The binder covered a patch of exposed β-strands and neighbouring loops on a bacterial ATP-dependent zinc protease, shown here as a sequence that may be a single domain. All structures and binding effects below were computed, and none was measured.

Target sequence: MPDHLLVGWREWLSLPELGIRAIKAKIDTGARTSALHAFMVEPFEKDGKEWVRFSMHPKQRNNDLVIQCEAPILDQRMVTDSGGHQEMRYVIESLIVLGQKQWRAEFTLTSRDTMKFRMLLGRTALSDEYYVDPSASYIQGKPPKKSKPKKSTTKK

Starting 63-residue minibinder: QERYRGFIYDRKELISVLRKYAKPEDREIVEQAISALENGGELTEEQIRKAREIVFEAARQNQ

Computed backbone of the complex, before any changes:
Amino acid sequence: MPDHLLVGWREWLSLPELGIRAIKAKIDTGARTSALHAFMVEPFEKDGKEWVRFSMHPKQRNNDLVIQCEAPILDQRMVTDSGGHQEMRYVIESLIVLGQKQWRAEFTLTSRDTMKFRMLLGRTALSDEYYVDPSASYIQGKPPKKSKPKKSTTKK
Amino acid sequence: QERYRGFIYDRKELISVLRKYAKPEDREIVEQAISALENGGELTEEQIRKAREIVFEAARQNQ
């Protein structure tokens, strides 16, 4: 088994086009469609195309960090969650980075707090080459942090 | 989940963000917005504009 094709039941992902360096995701083979939780979602028009602006907390269990993302709207879909609840969600497409691999995937934006994770990665987003170990976590590791310039507006 | 003119939001999390990030000069309009959210009501356009502003500023501080 190639090590880069094995994932645990939860992994770190990056969503670089959305400005998300690292986010915990549940690998949810029981779901067809991936989902990202956002507490505020609004459509807008940009250059004759429909876009969505959404706001979220990228860190699990930490509401101090708020980010705002924009992406073109790919679709709107009726989605049924694991509890049987139906909602209409905006669908976007974005680059996913997991370990050494990256690919484009679709996911819905949900504002219902029915998830323990900010992101669920469903079957349509997983490569058919991945193997899931239900007893393991974060096998692919955490995305590396690059050194950032120190953000000090008061240091002289 | 709530909707207003295509907006979708999580009432509990929006309330939490408004309480955490609202500036003192916005206290009255924010308290009115929170009351509406808690009572299952809808926000007015003025309240939505203020909420967007607060969320935008919170996000800007994190970049």

Initially, the binder's first strand paired with the backbone of target Phe39 and Val41. Its first helix lay against target His37, Phe39 and the loop around Asp64, while its third helix covered Met40, Glu42 and Leu65 to Gln68. Each round edited the baseline, meaning the best design up to that point.

Round 1 combined I8M and R52I, giving a better predicted binder that became the baseline. On the binder's strand, Met8 kept the backbone hydrogen bond to target Val41 and packed against Met88 as well as Tyr90. In the third helix, Ile52 gave up the arginine's salt bridge with target Glu42 and rested on Met40 and Glu42. Binder Gly6 also gained a hydrogen bond to target Tyr90. Broader nonpolar contact may have helped, although neither edit was isolated.

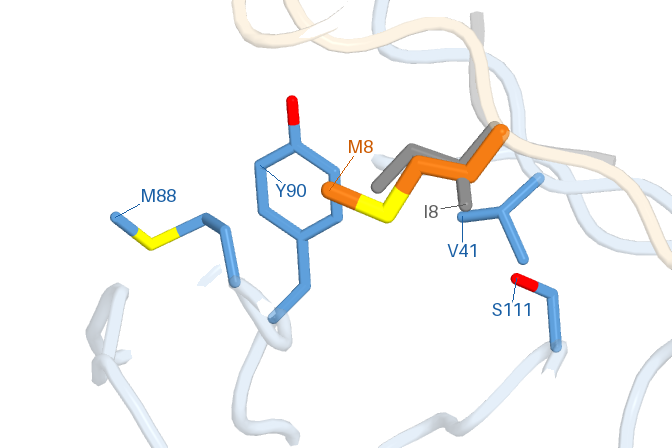
I8M beside target Val41, Met88 and Tyr90, with the old side chain gray, the new one orange and target residues blue. Here and below, any dashes link polar atoms that lie close in one sampled model; the description keeps to bonds found in a majority of the models.

In round 2, F56N made a better predicted binder and was carried forward. Phe56, in the third helix, had only grazed target Gln68, whereas Asn56 hydrogen-bonded to it. A small amide plausibly suited this polar neighbour better than a bulky ring did.

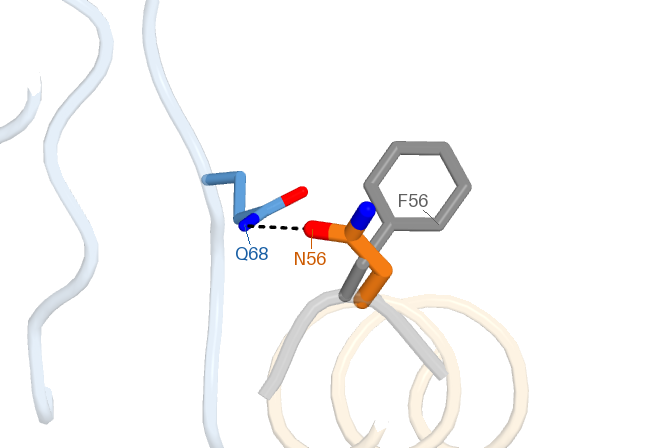
F56N beside target Gln68.

Round 3 paired M8I with N62D and produced a far poorer predicted binder. No reliable pose emerged. Met8 had packed on target Met88 and Tyr90, and Asn62 had hydrogen-bonded to the backbone of target Val66. The starting design had accommodated isoleucine at position 8, which casts suspicion on Asp62, since aspartate cannot donate a side-chain hydrogen bond as asparagine can. The two effects were not separated, however.

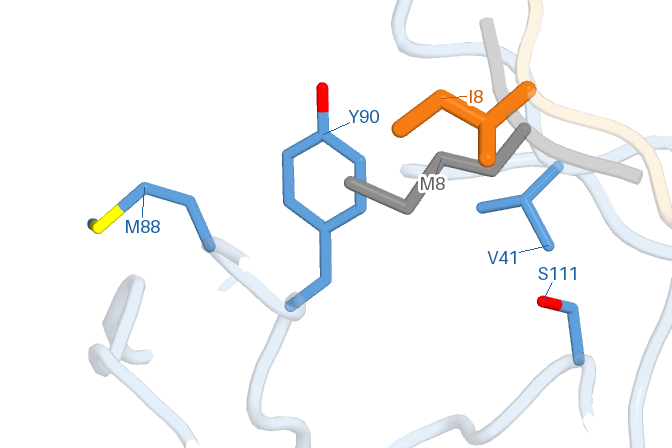
M8I near target Val41, Met88 and Tyr90.

With F7I in round 4, the design became a much poorer predicted binder. Phe7, in the loop before the binder's strand, had lain on target Met40 and Glu42, and the variant could not be placed with confidence. Losing the ring may have mattered in this baseline, though the contacts alone did not explain so large a change.

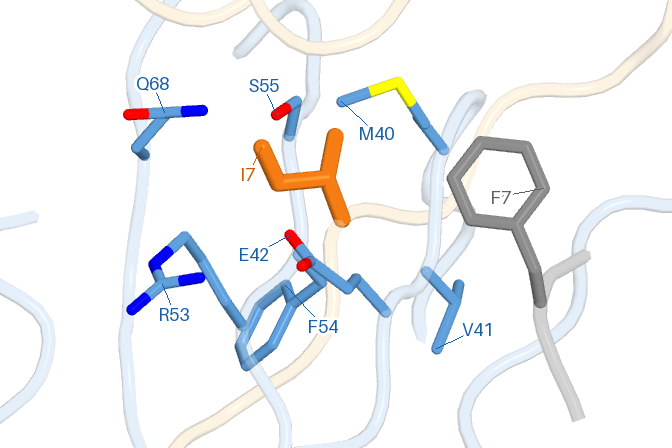
F7I near target Met40, Val41 and Glu42, with the variant laid onto the earlier pose.

L14E, in round 5, yielded a far poorer predicted binder. Leu14 in the first helix had made only light contact with target Phe39 and Met40, yet the glutamate variant had no dependable pose. A charge was probably unwelcome beside these nonpolar residues, or it disturbed the binder's own packing.

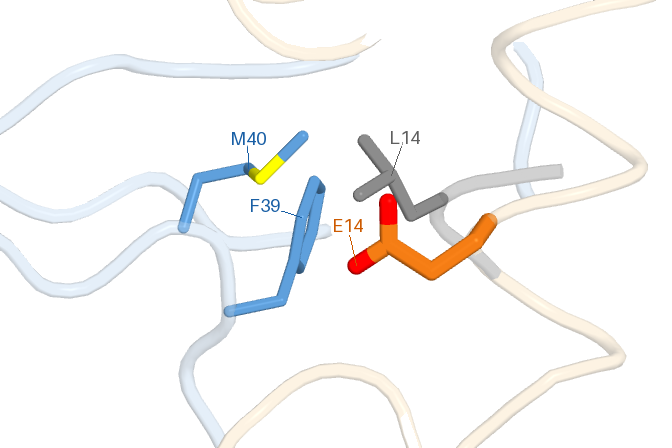
L14E near target Phe39 and Met40.

Round 6 introduced K20N, which was about as good a predicted binder as the baseline and was not retained. Lys20 in the first helix had formed a salt bridge with target Asp64, while Asn20 found no lasting partner. The bridge appeared to contribute little, as is common for charge pairs exposed to water.

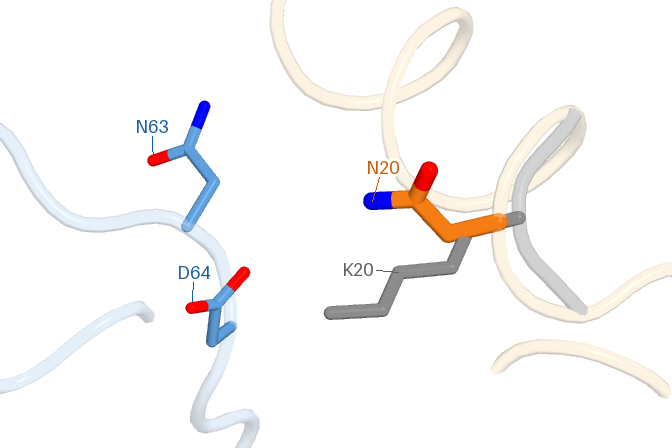
K20N near target Asn63 and Asp64.

After V55I in round 7, the design was a comparable predicted binder, and the baseline stood. Ile55 kept the valine's packing on target Phe39 and Met40 and also reached Gln68. Binder Phe7 and Ile52 lost contact with Met40 while Tyr9 gained it, so the larger side chain seemed to redistribute the packing without improving it.

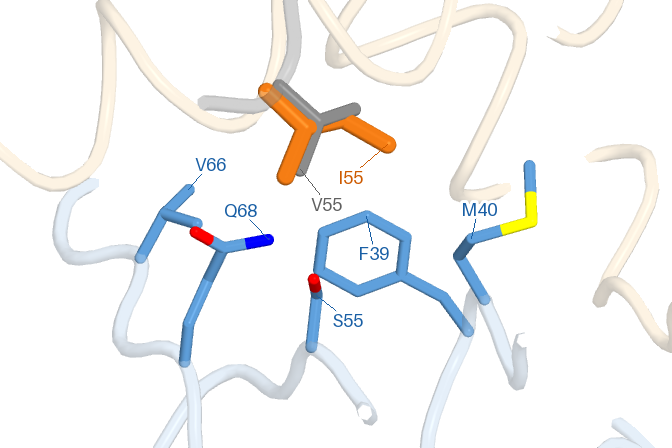
V55I among target Phe39, Met40 and Gln68.

Round 8 tested F7W, and the result was a much poorer predicted binder. The phenylalanine's contacts with target Met40 and Glu42 gave way to an uncertain pose. Tryptophan is also aromatic, so size and shape may have mattered more here than the mere presence of a ring.

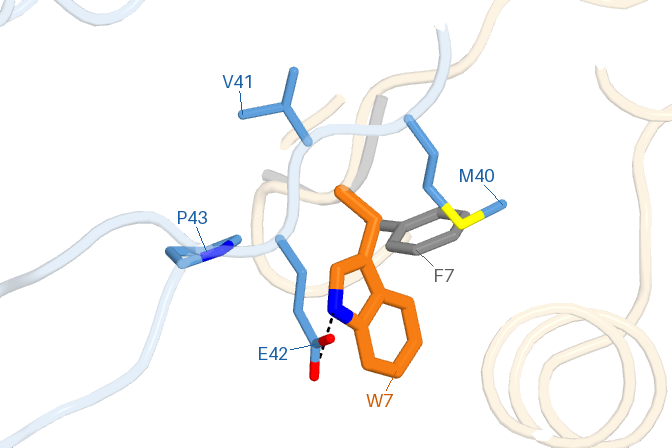
F7W near target Met40, Glu42 and Pro43.

Together, R5Y and V55K made a far poorer predicted binder in round 9. No trustworthy pose was found. Arg5, in a loop, had only brushed target Pro43, whereas Val55 had sat on Phe39 and Met40. Placing lysine against that nonpolar surface was the likelier cause, although neither edit was tested alone.

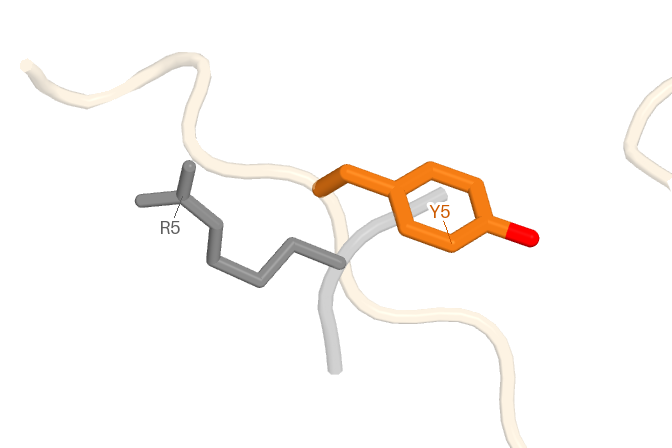
R5Y, with the variant laid onto the earlier pose and no target residue close enough to be drawn.

In round 10, M8W gave neither a better nor a poorer predicted binder, and methionine stayed. Trp8 preserved the backbone hydrogen bond to target Val41 but exchanged packing on Met88 and Tyr90 for Ala38, Phe39, Val41 and Thr110. Binder Asp10 switched its hydrogen bond from target His37 to Ser111. The site evidently allowed a large nonpolar side chain to settle in another way.

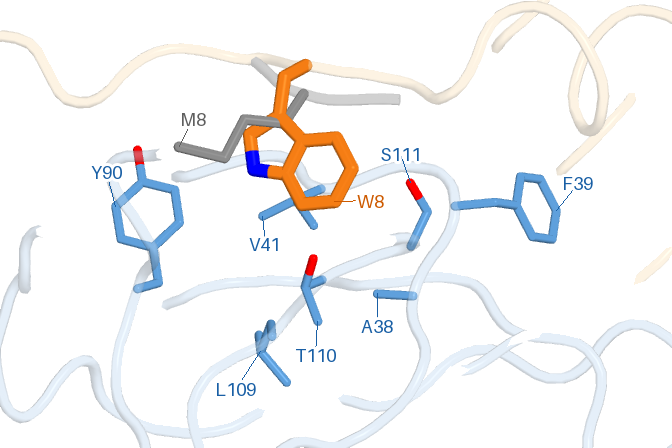
M8W among target Ala38, Phe39, Val41 and Thr110.

M8E and D10S, combined in round 11, left a much poorer predicted binder. Met8 and Asp10 had paired with the backbone of target Val41 and Phe39, and Asp10 had also hydrogen-bonded to His37. The variant moved to a different site, where Glu8 formed salt bridges with target Arg32 and Arg77 and Ser10 lay loosely near Asp75 to Arg77. Those new bridges apparently did not compensate for the lost strand pairing and packing.

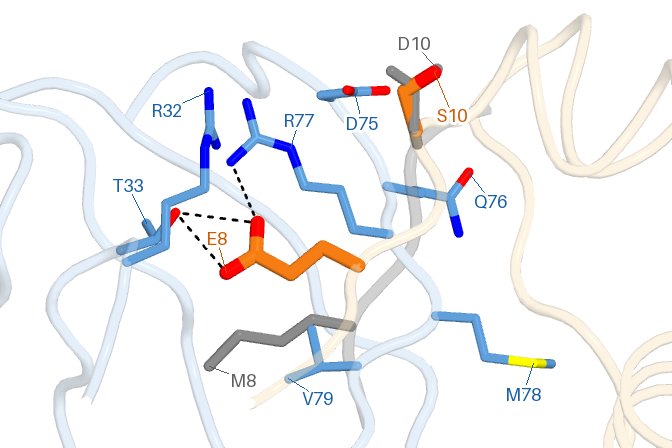
M8E and D10S near target Arg32, Thr33 and Arg77, with the old binder laid onto the new pose.

Round 12 brought I15A, a better predicted binder that became the new baseline. Neither isoleucine nor alanine at this first-helix position touched the target consistently, and the only contact change was that binder Ile52 left target Glu42. The contacts did not explain the gain. Alanine favors helices, so an effect on the binder's own fold was possible.

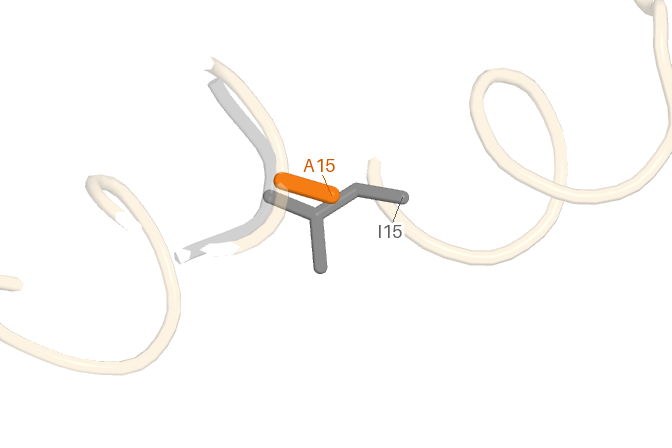
I15A, with no target residue close enough to be drawn.

L14N with A59P, in round 13, resulted in a far poorer predicted binder. Leu14 had packed on target Phe39 and Ala59 on Gln68, and the variant lacked a credible pose. Either edit could have been responsible: asparagine, like glutamate earlier, made position 14 polar, and proline tends to break a helix such as the one holding position 59.

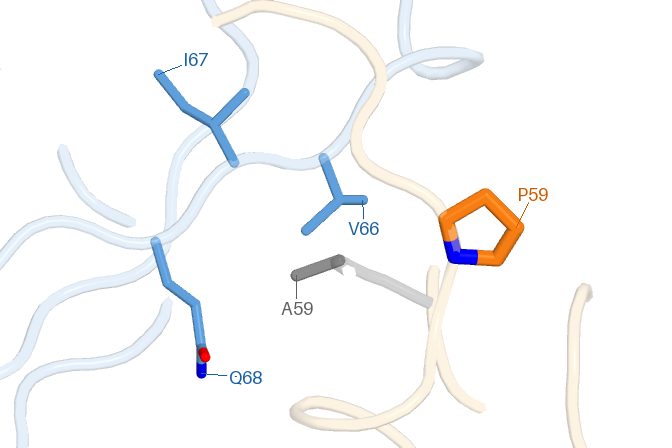
A59P near target Val66, Ile67 and Gln68, with the variant laid onto the earlier pose.

Round 14 combined F7I and N56A for an essentially equivalent predicted binder, which was not adopted. Ile7 touched target Glu42 but no longer Met40, Ala56 lost the hydrogen bond to Gln68, and binder Ile52 returned to Glu42. F7I had been very costly in round 4, so its effect seemed to depend on context, here alanines at positions 15 and 56. The contacts did not show why.

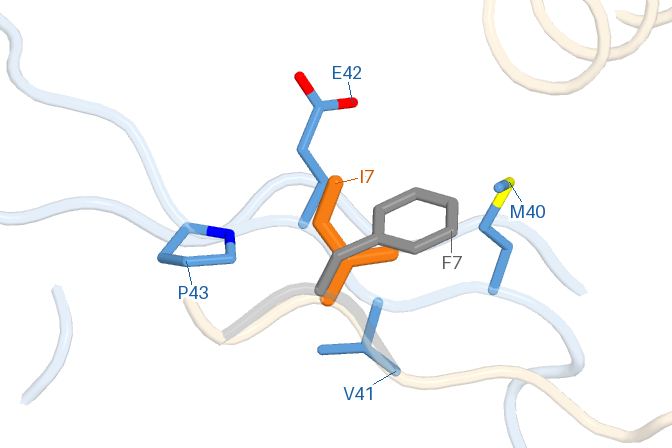
F7I near target Met40 and Glu42.

K20L in round 15 made a predicted binder on a par with the baseline, which remained in place. Leu20 traded the salt bridge with target Asp64 for glancing contact with Asn63 and Asp64, and binder Val17 gained contact with target Val66. As with asparagine, the bridge appeared dispensable.

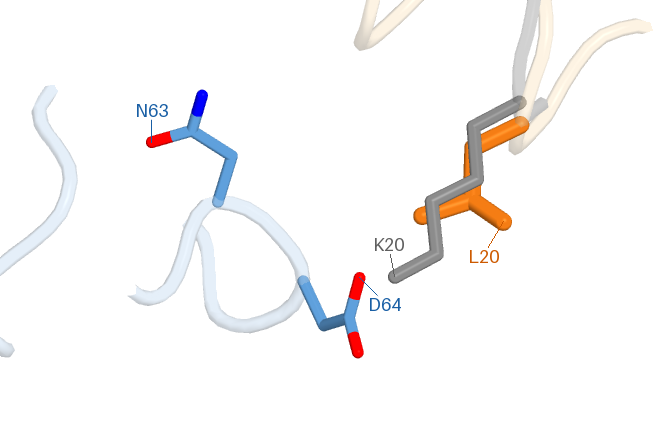
K20L near target Asn63 and Asp64.

In round 16, E13Y and N56A together gave a better predicted binder, and both were kept. Glu13 in the first helix had touched target Phe39 and formed a salt bridge with Arg118, but lay close to the like-charged Asp113. Tyr13 instead spread across target His37, Phe39, His57, Asn63 and Asp113, while binder Lys12 gained a salt bridge with Asp113. Wider packing and relief of repulsion could explain the gain, though the tyrosine was not tested alone. Ala56 again gave up the hydrogen bond to target Gln68, suggesting that removing the phenylalanine may have mattered more in round 2 than forming that bond.

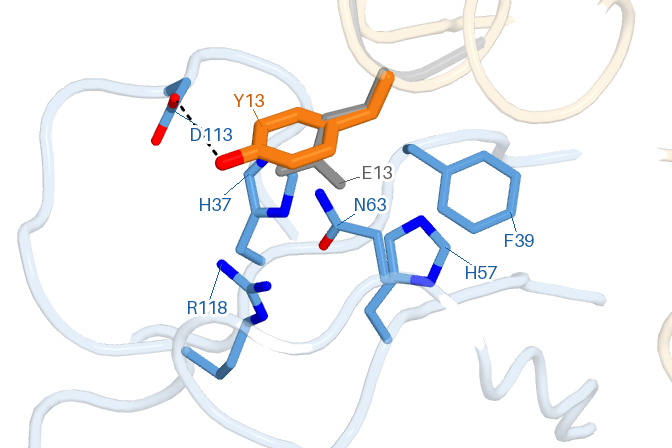
E13Y among target His37, Phe39, His57, Asn63, Asp113 and Arg118.

This design was the best overall and a far better predicted binder than the start, with a confidently modelled interface. Its net edits were I8M, E13Y, I15A, R52I and F56A.

Final sequence: QERYRGFMYDRKYLASVLRKYAKPEDREIVEQAISALENGGELTEEQIRKAIEIVAEAARQNQ

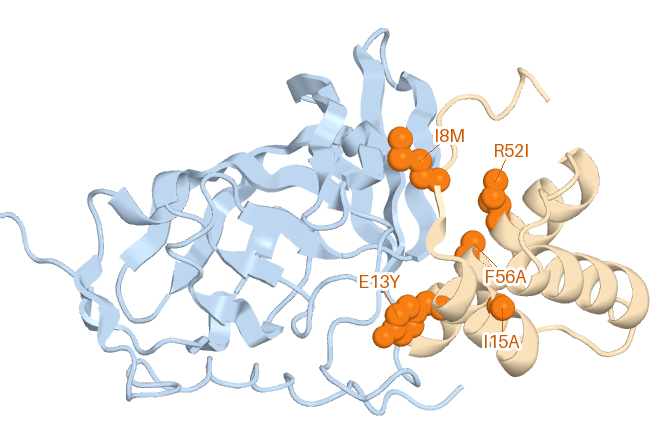
The final complex, with the target pale blue, the binder pale orange and side chains that differ from the start shown as orange spheres.

Overall, the predictions favored a binder that paired positions 8 and 10 with the backbone of target Val41 and Phe39, then covered Phe39 and Met40 with nonpolar side chains. Position 8 accepted methionine or tryptophan, and Asp10 supplied a hydrogen bond to target His37. The best design had Leu14, Val17, Ile52 and Val55 over the nonpolar patch, with isoleucine serving equally at 55, and Tyr13 against the target's histidines. Phenylalanine was the safest choice at 7. Small residues suited 15 and 56, while Ala58, Ala59 and Asn62 fitted along target Leu65 to Ile67. Position 20 tolerated charged, polar and nonpolar side chains alike.

The predictions disfavored glutamate at 14 and tryptophan at 7. With less certainty, because they came in paired edits, they also argued against asparagine at 14, lysine at 55, proline at 59, aspartate at 62, and glutamate at 8 together with serine at 10. On this surface, strand pairing and well-fitted packing appeared to count for more than salt bridges.